# Designing a minibinder against a TetR family regulator

The target was a TetR family transcriptional regulator from Gammaproteobacteria.

Target sequence: MRTSKRDRILDAAVNVINRDGVRAVTFESVAAEAKLTRGGLLYHFPSREALLRGIDEHLVQAWEASMEALLGKTAGEATALERYQTFVRVSAQSATRAELMFMLESADPDADERPWGPAVRRWAPLPPSAAEQDPAALDNFVARLAADGLWIYEAMYEGQLDESVRAQVAERIAGLLAKSDGTSS

Starting binder sequence: SESYYDELAELAYRVMASILTDAYQRFGGKGGLSEEELEEILRRLRRYYKTQYSWARREEERER

Co-folded model of the target and the binder:
Amino acid sequence: MRTSKRDRILDAAVNVINRDGVRAVTFESVAAEAKLTRGGLLYHFPSREALLRGIDEHLVQAWEASMEALLGKTAGEATALERYQTFVRVSAQSATRAELMFMLESADPDADERPWGPAVRRWAPLPPSAAEQDPAALDNFVARLAADGLWIYEAMYEGQLDESVRAQVAERIAGLLAKSDGTSS
Amino acid sequence: SESYYDELAELAYRVMASILTDAYQRFGGKGGLSEEELEEILRRLRRYYKTQYSWARREEERER
Repeated sequence: MRTSKRDRILDAAVNVINRDGVRAVTFESVAAEAKLTRGGLLYHFPSREALLRGIDEHLVQAWEASMEALLGKTAGEATALERYQTFVRVSAQSATRAELMFMLESADPDADERPWGPAVRRWAPLPPSAAEQDPAALDNFVARLAADGLWIYEAMYEGQLDESVRAQVAERIAGLLAKSDGTSS
Repeated sequence: SESYYDELAELAYRVMASILTDAYQRFGGKGGLSEEELEEILRRLRRYYKTQYSWARREEERER
């Protein structure tokens, strides 16, 4: 196992977020947590925006790894239904308010797209296109909204549903996903 | 069109906002969440859905 200095900085930043929130992320706090000088940090992340983008990449990679571990395949190897089912099931897993706040802070319409966008599009149902509004796409959109609600609710209110109930809810949401080969009707 | 995706983003936001506002009223800021923090989360959530669906639209157009 090899830990790069970059990885050490990002792990430290996640620790700061989980302990003290996103607003606590500074070069000083992260450098102290990582046991590095400010100069050592700036070499890898020359701005706060670069550091935040690095944290996004780090978290997205961990999130996608959990998808792949649960499914046993990469997104490219999976069918659409397998990807959507996995997305819904991972949405039932525990999330923290700090992670939600960080994700919401990353959505800046005036900045380049952060890594969450492409990663979510690889796994989650997309909104139905304007040109192709078939019933399967609508069913998948409804399931997507329900999964988002479950995850955001859990992140904000931290475990108001016990784990067994969350898992059962996730399976019901997965049941809304379209079986587009026509066998479901 | 852009109006279509904006409408879907607004729908997604209103569904989430309804759920979160109801839960906040029921739990009264449990876990240290203040009314001001909830309002900020909701503002950012609306922007989040609009941004996410705007990026999905642009990616769809790029593939044409």

Binding was never measured; every structure and outcome described here is a computed prediction.

## Side chains on the two helices

In trial 1, the Ala12→Ser variant was predicted to be a stronger binder than its parent, the starting design. In the binder's first helix, alanine had grazed target Leu145, and the slightly larger serine grazed Phe141 as well. Such faint contacts did not explain the gain. Ser12 was carried forward.

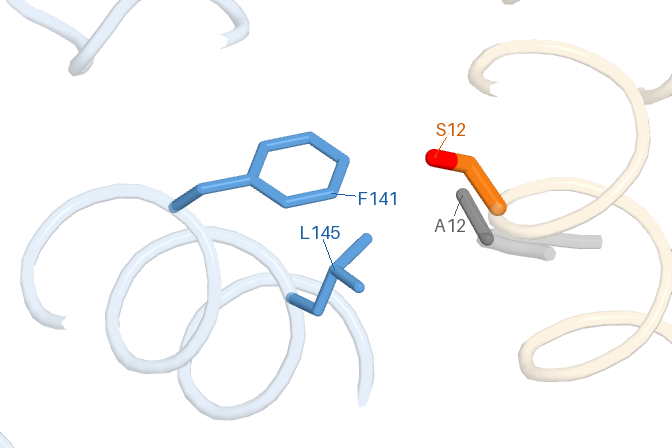
Ala12→Ser beside target Phe141 and Leu145, with the old side chain gray, the new one orange and target residues blue. Dashes in these pictures mark polar contacts in a single prediction; the description keeps to bonds found in a majority of the models.

In trial 2, Phe27→Tyr with Gln52→Glu had essentially no computed effect on binding. Either ring at 27 rested against target Tyr157 and Gln160. In the second helix, Gln52 had hydrogen-bonded to the target's Gly117 backbone and touched Val120; glutamate instead formed a salt bridge with Arg121, perhaps an even exchange. The parent was retained.

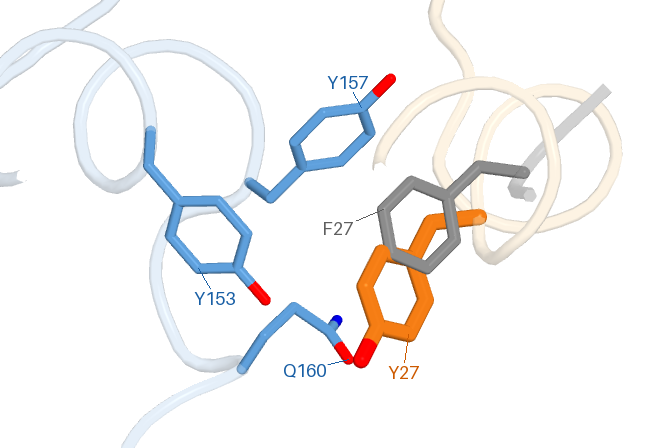
Phe27→Tyr with target Tyr153, Tyr157 and Gln160.

In trial 3, the binder with Glu37→Arg and Glu60→Tyr was expected to bind about as avidly as the parent. Position 37, previously without steady contact, paired with target Glu105 but approached the like-charged Arg23. Tyr60 lay against target Ser129, which glutamate had only brushed, and hydrogen-bonded to the Pro127 backbone. Neither replacement was kept.

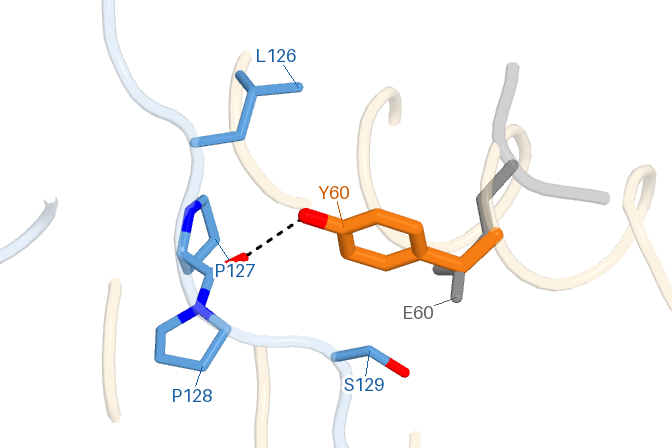
Glu60→Tyr beside target residues Leu126 to Ser129.

In trial 4, Tyr4→His, Arg44→Met and Trp55→Glu gave a stronger predicted binder. His4 preserved tyrosine's hydrogen bond to the target's Pro128 backbone. Met44, like arginine, lay on target Leu104, a natural partner for a nonpolar side chain. Glu55 kept tryptophan's contact with target Arg121, although near the like-charged Glu113, and binder Glu59 gained a salt bridge to Arg121. No single replacement could be credited, and all three were carried forward.

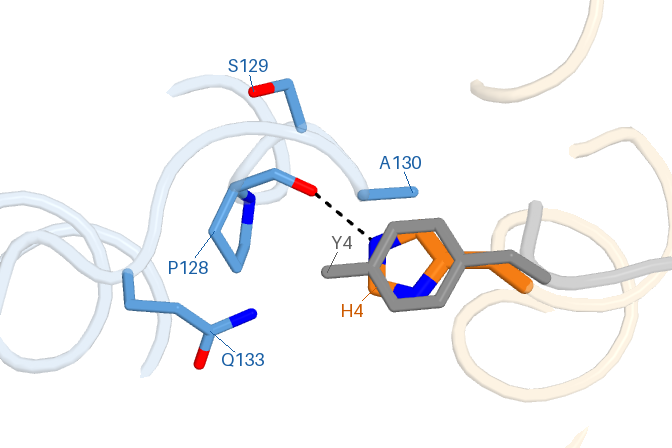
Tyr4→His with target Pro128, Ser129, Ala130 and Gln133.

## Contacts with the target's loops and helices

In trial 5, the modelled effect of Gly31→Ala with Thr51→Arg was favorable. In the binder's loop, glycine had skimmed target Arg97; alanine made a backbone hydrogen bond to it and touched Tyr157. Thr51 had rested on target Ala107, whereas arginine also reached Glu113 and hydrogen-bonded to the backbone of Asp108 and Ala111. A long, positive hydrogen-bond donor plausibly suited this acidic loop. Both replacements entered the parent.

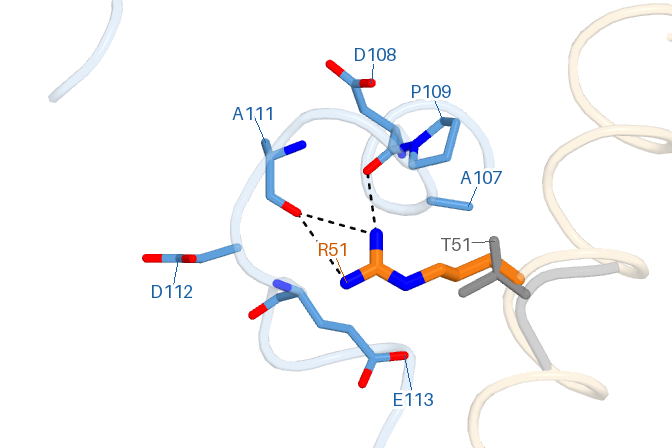
Thr51→Arg with target Ala107, Asp108, Ala111 and Glu113.

In trial 6, a binder carrying His4→Tyr, Met16→Gln and Lys30→Pro was expected to bind about as well as the parent. Tyr4 lost histidine's hydrogen bonds, while Pro30 met target Met156 and Tyr157, where lysine had made no lasting contact. Met16 had nestled among target Leu145, Asp148, Gly149 and Ile152; glutamine stayed there, hydrogen-bonding to the Leu145 and Gly149 backbone. Gains and losses may have cancelled, and the parent stood.

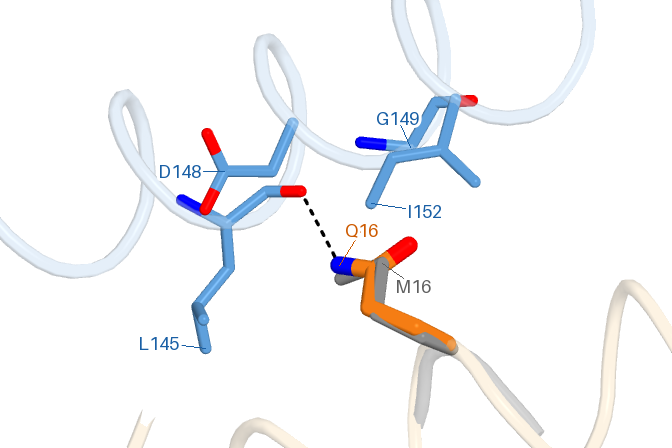
Met16→Gln among target Leu145, Asp148, Gly149 and Ile152.

In trial 7, the variant with Tyr5→Glu, Leu33→Phe and Arg51→Ala was a weaker predicted binder. Glu5 gave up tyrosine's packing on target Pro127. Phe33 kept target Met156 but lost leucine's contacts with Arg97 and Tyr157, and Ala51 was too short for arginine's hydrogen bonds. Any of these losses could have mattered, and the set was discarded.

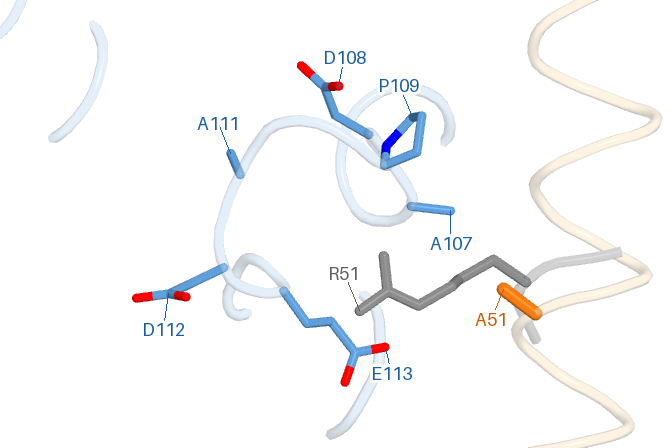
Arg51→Ala beside the target segment from Ala107 to Glu113.

In trial 8, Arg51→Lys with Glu55→Gly had a strongly unfavorable computed effect. Lysine kept the charge and the hydrogen bond to target Asp108, but missed the Ala111 backbone. Gly55 scarcely reached target Arg121, against which glutamate had packed, and its flexibility may have loosened the second helix. The two effects could not be separated, and neither replacement was kept.

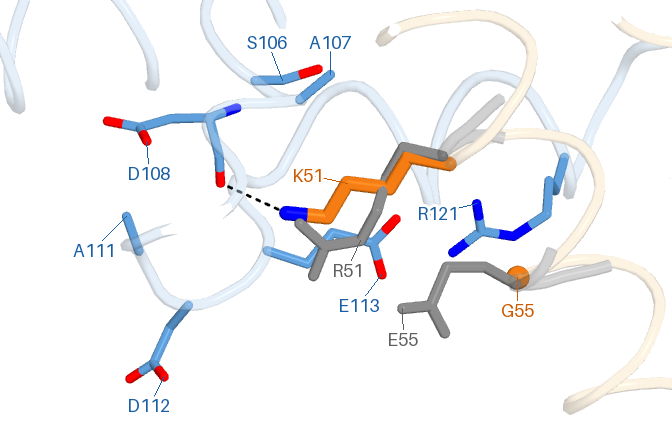
Arg51→Lys and Glu55→Gly with target Asp108, Ala111, Glu113 and Arg121.

In trial 9, the binder with Ile19→Leu and Tyr53→Arg was expected to bind far less avidly than the parent. Ile19 had lightly touched target Gly149 and Tyr153, and Tyr53 had lain against Pro127 and Phe141. The variant could not be placed reliably on the target, so its contacts were unknown. A charge on that nonpolar patch was a possible cause, though not an isolated one. The parent stayed.

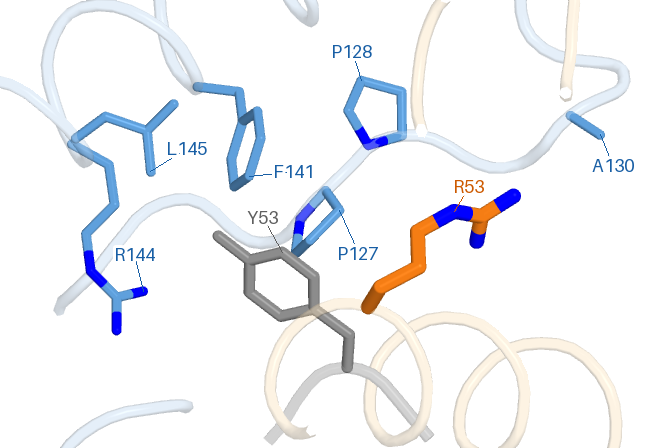
Tyr53→Arg near target Pro127, Phe141, Arg144 and Leu145.

## The binder's loop and the flanking helices

In trial 10, Gly29→Pro, Lys30→Pro and Leu33→Ile produced a stronger predicted binder. Positions 29 and 30 had lacked steady contacts; now Pro29 brushed target Tyr157, and Pro30 lay against Met156 and Tyr157. Ile33 retained leucine's contacts with target Arg97 and Met156, but not Tyr157. The prolines may have stiffened the loop, although Pro30 had brought no net gain in trial 6. All three were carried forward.

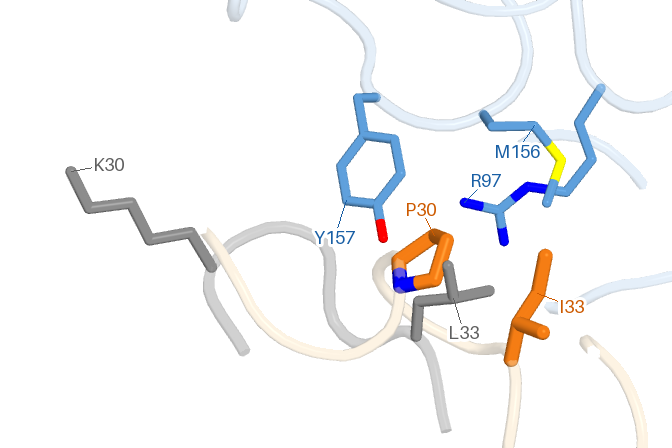
Leu33→Ile and Lys30→Pro with target Arg97, Met156 and Tyr157.

In trial 11, His4→Tyr, Phe27→Tyr and Pro30→Glu left modelled binding about the same. Tyr4 lost the hydrogen bond to target Ala130, Tyr27 matched phenylalanine's packing, and Glu30 gave up proline's contacts. Binder Leu20 and Ile33 regained contact with target Tyr157, perhaps in compensation. Pro30 thus appeared dispensable, but the parent was retained.

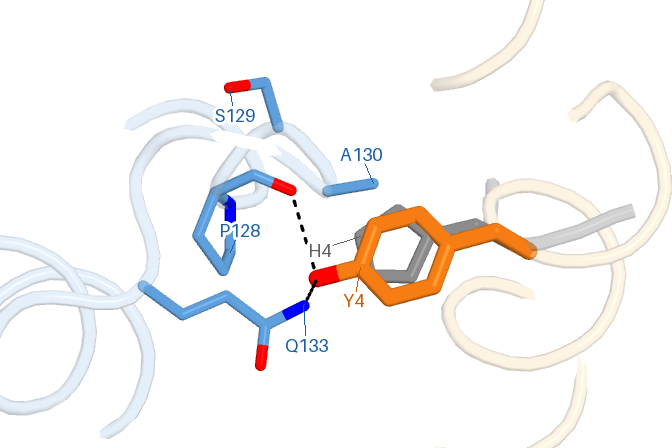
His4→Tyr with target Pro128, Ser129, Ala130 and Gln133.

In trial 12, the Leu20→Ile binder was expected to bind about as avidly as the parent. Both isomers sat against target Ile152 and Met156, suggesting that this nonpolar surface accepted either branching pattern. Leu20 remained.

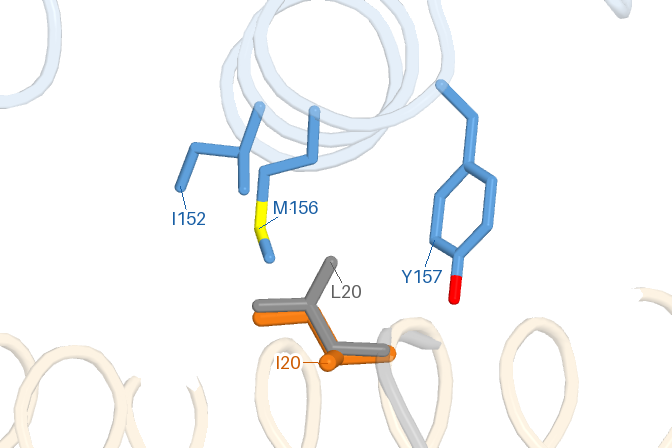
Leu20→Ile with target Ile152, Met156 and Tyr157.

In trial 13, the Arg47→Met variant was little different from the parent in predicted binding. Both side chains leaned on target Pro109, so the contact probably needed a long chain more than a charge. Arg47 was kept.

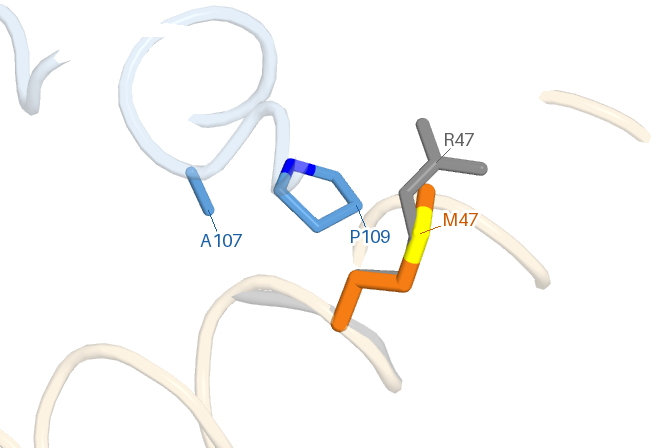
Arg47→Met beside target Ala107 and Pro109.

In trial 14, the computed effect of Ile33→Gln with Leu45→Trp was unfavorable. Polar Gln33 only grazed target Arg97 and Met156, where isoleucine had packed. Trp45 extended leucine's contact with target Leu104 to Leu100, Met103 and Ile152, but binder Met16 lost Leu145 and Ile152. The large ring may have crowded out existing packing. Both replacements were dropped.

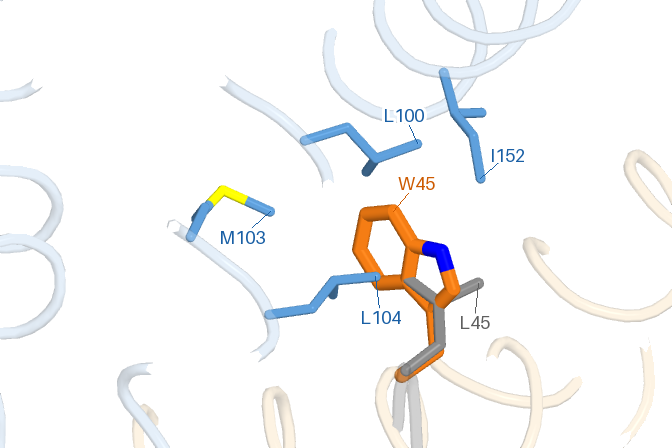
Leu45→Trp among target Leu100, Met103, Leu104 and Ile152.

In trial 15, the binder with Ala31→Tyr was expected to match the parent's binding. Both residues hydrogen-bonded to target Arg97 through their backbone, which probably explained why side-chain size mattered little. Ala31 stayed.

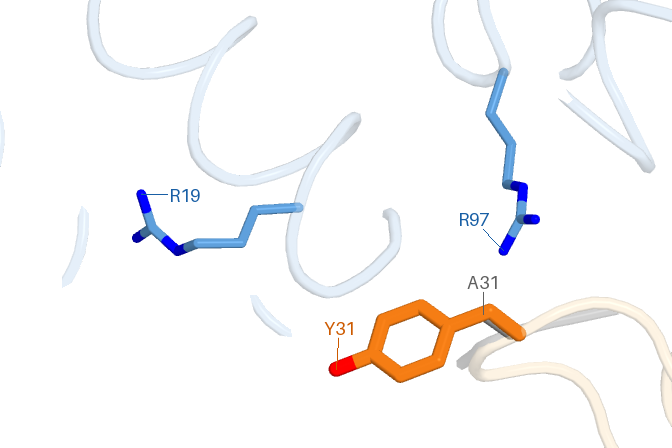
Ala31→Tyr near target Arg19 and Arg97.

In trial 16, the variant with Arg47→Glu, Gln52→Asp and Tyr53→Leu was predicted to be a far weaker binder. Glu47 loosened the contact with target Pro109. Asp52 traded glutamine's hydrogen bonds and packing for salt bridges to target Arg121 and Arg144, while Leu53 still touched Pro127 and Phe141. Added negative charge near the acidic loop or the missing aromatic ring may have hurt, but the contacts did not settle it. The set was discarded.

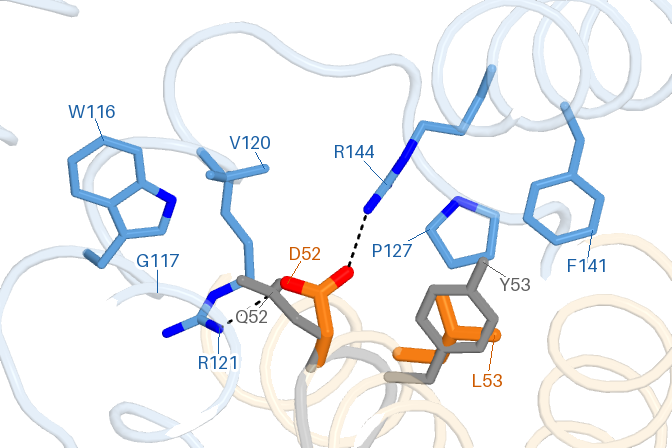
Gln52→Asp and Tyr53→Leu with target Gly117, Arg121, Pro127, Phe141 and Arg144.

## The complete interface

The best design came from trial 10 and combined the replacements of trials 1, 4, 5 and 10. It was predicted to bind far better than the starting design, with a confidently modelled interface.

Final binder sequence: SESHYDELAELSYRVMASILTDAYQRFGPPAGISEEELEEILRMLRRYYKRQYSEARREEERER

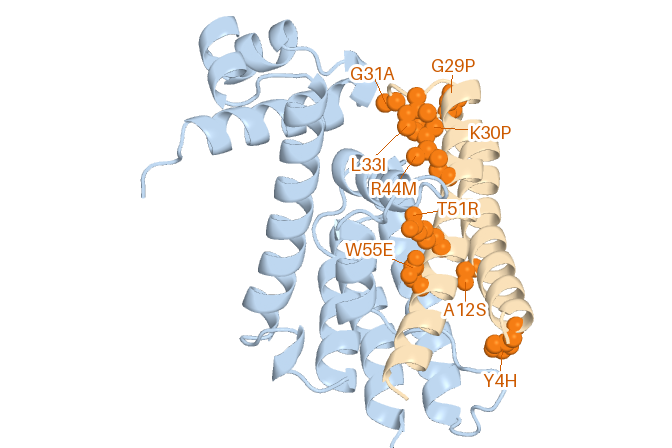
The final complex, with the target pale blue, the binder pale orange and side chains that differ from the start as orange spheres.

The predictions favored a largely nonpolar core. Binder Met16 and a branched aliphatic residue at 20 covered target Leu145, Ile152 and Met156. Met44, Leu45 and Tyr48 met target Leu104, while Tyr5, Leu8 and Tyr53 lay on Pro127 and, for the latter two, Phe141. The best designs had leucine or isoleucine at 33, against target Arg97 and Met156, and an aromatic ring at 27, against Tyr157.

Around this core, the predictions favored serine at 12, arginine at 51 to hydrogen-bond to the target's acidic loop, and a side chain at 55 long enough to reach Arg121. Binder positions 4, 30 and 31 appeared tolerant.

They disfavored combinations that removed Tyr53 or Arg51, placed glycine at 55, or paired a polar residue at 33 with tryptophan at 45, although none of these replacements was tested alone. Extra salt bridges or a bulkier side chain did not ensure better predicted binding.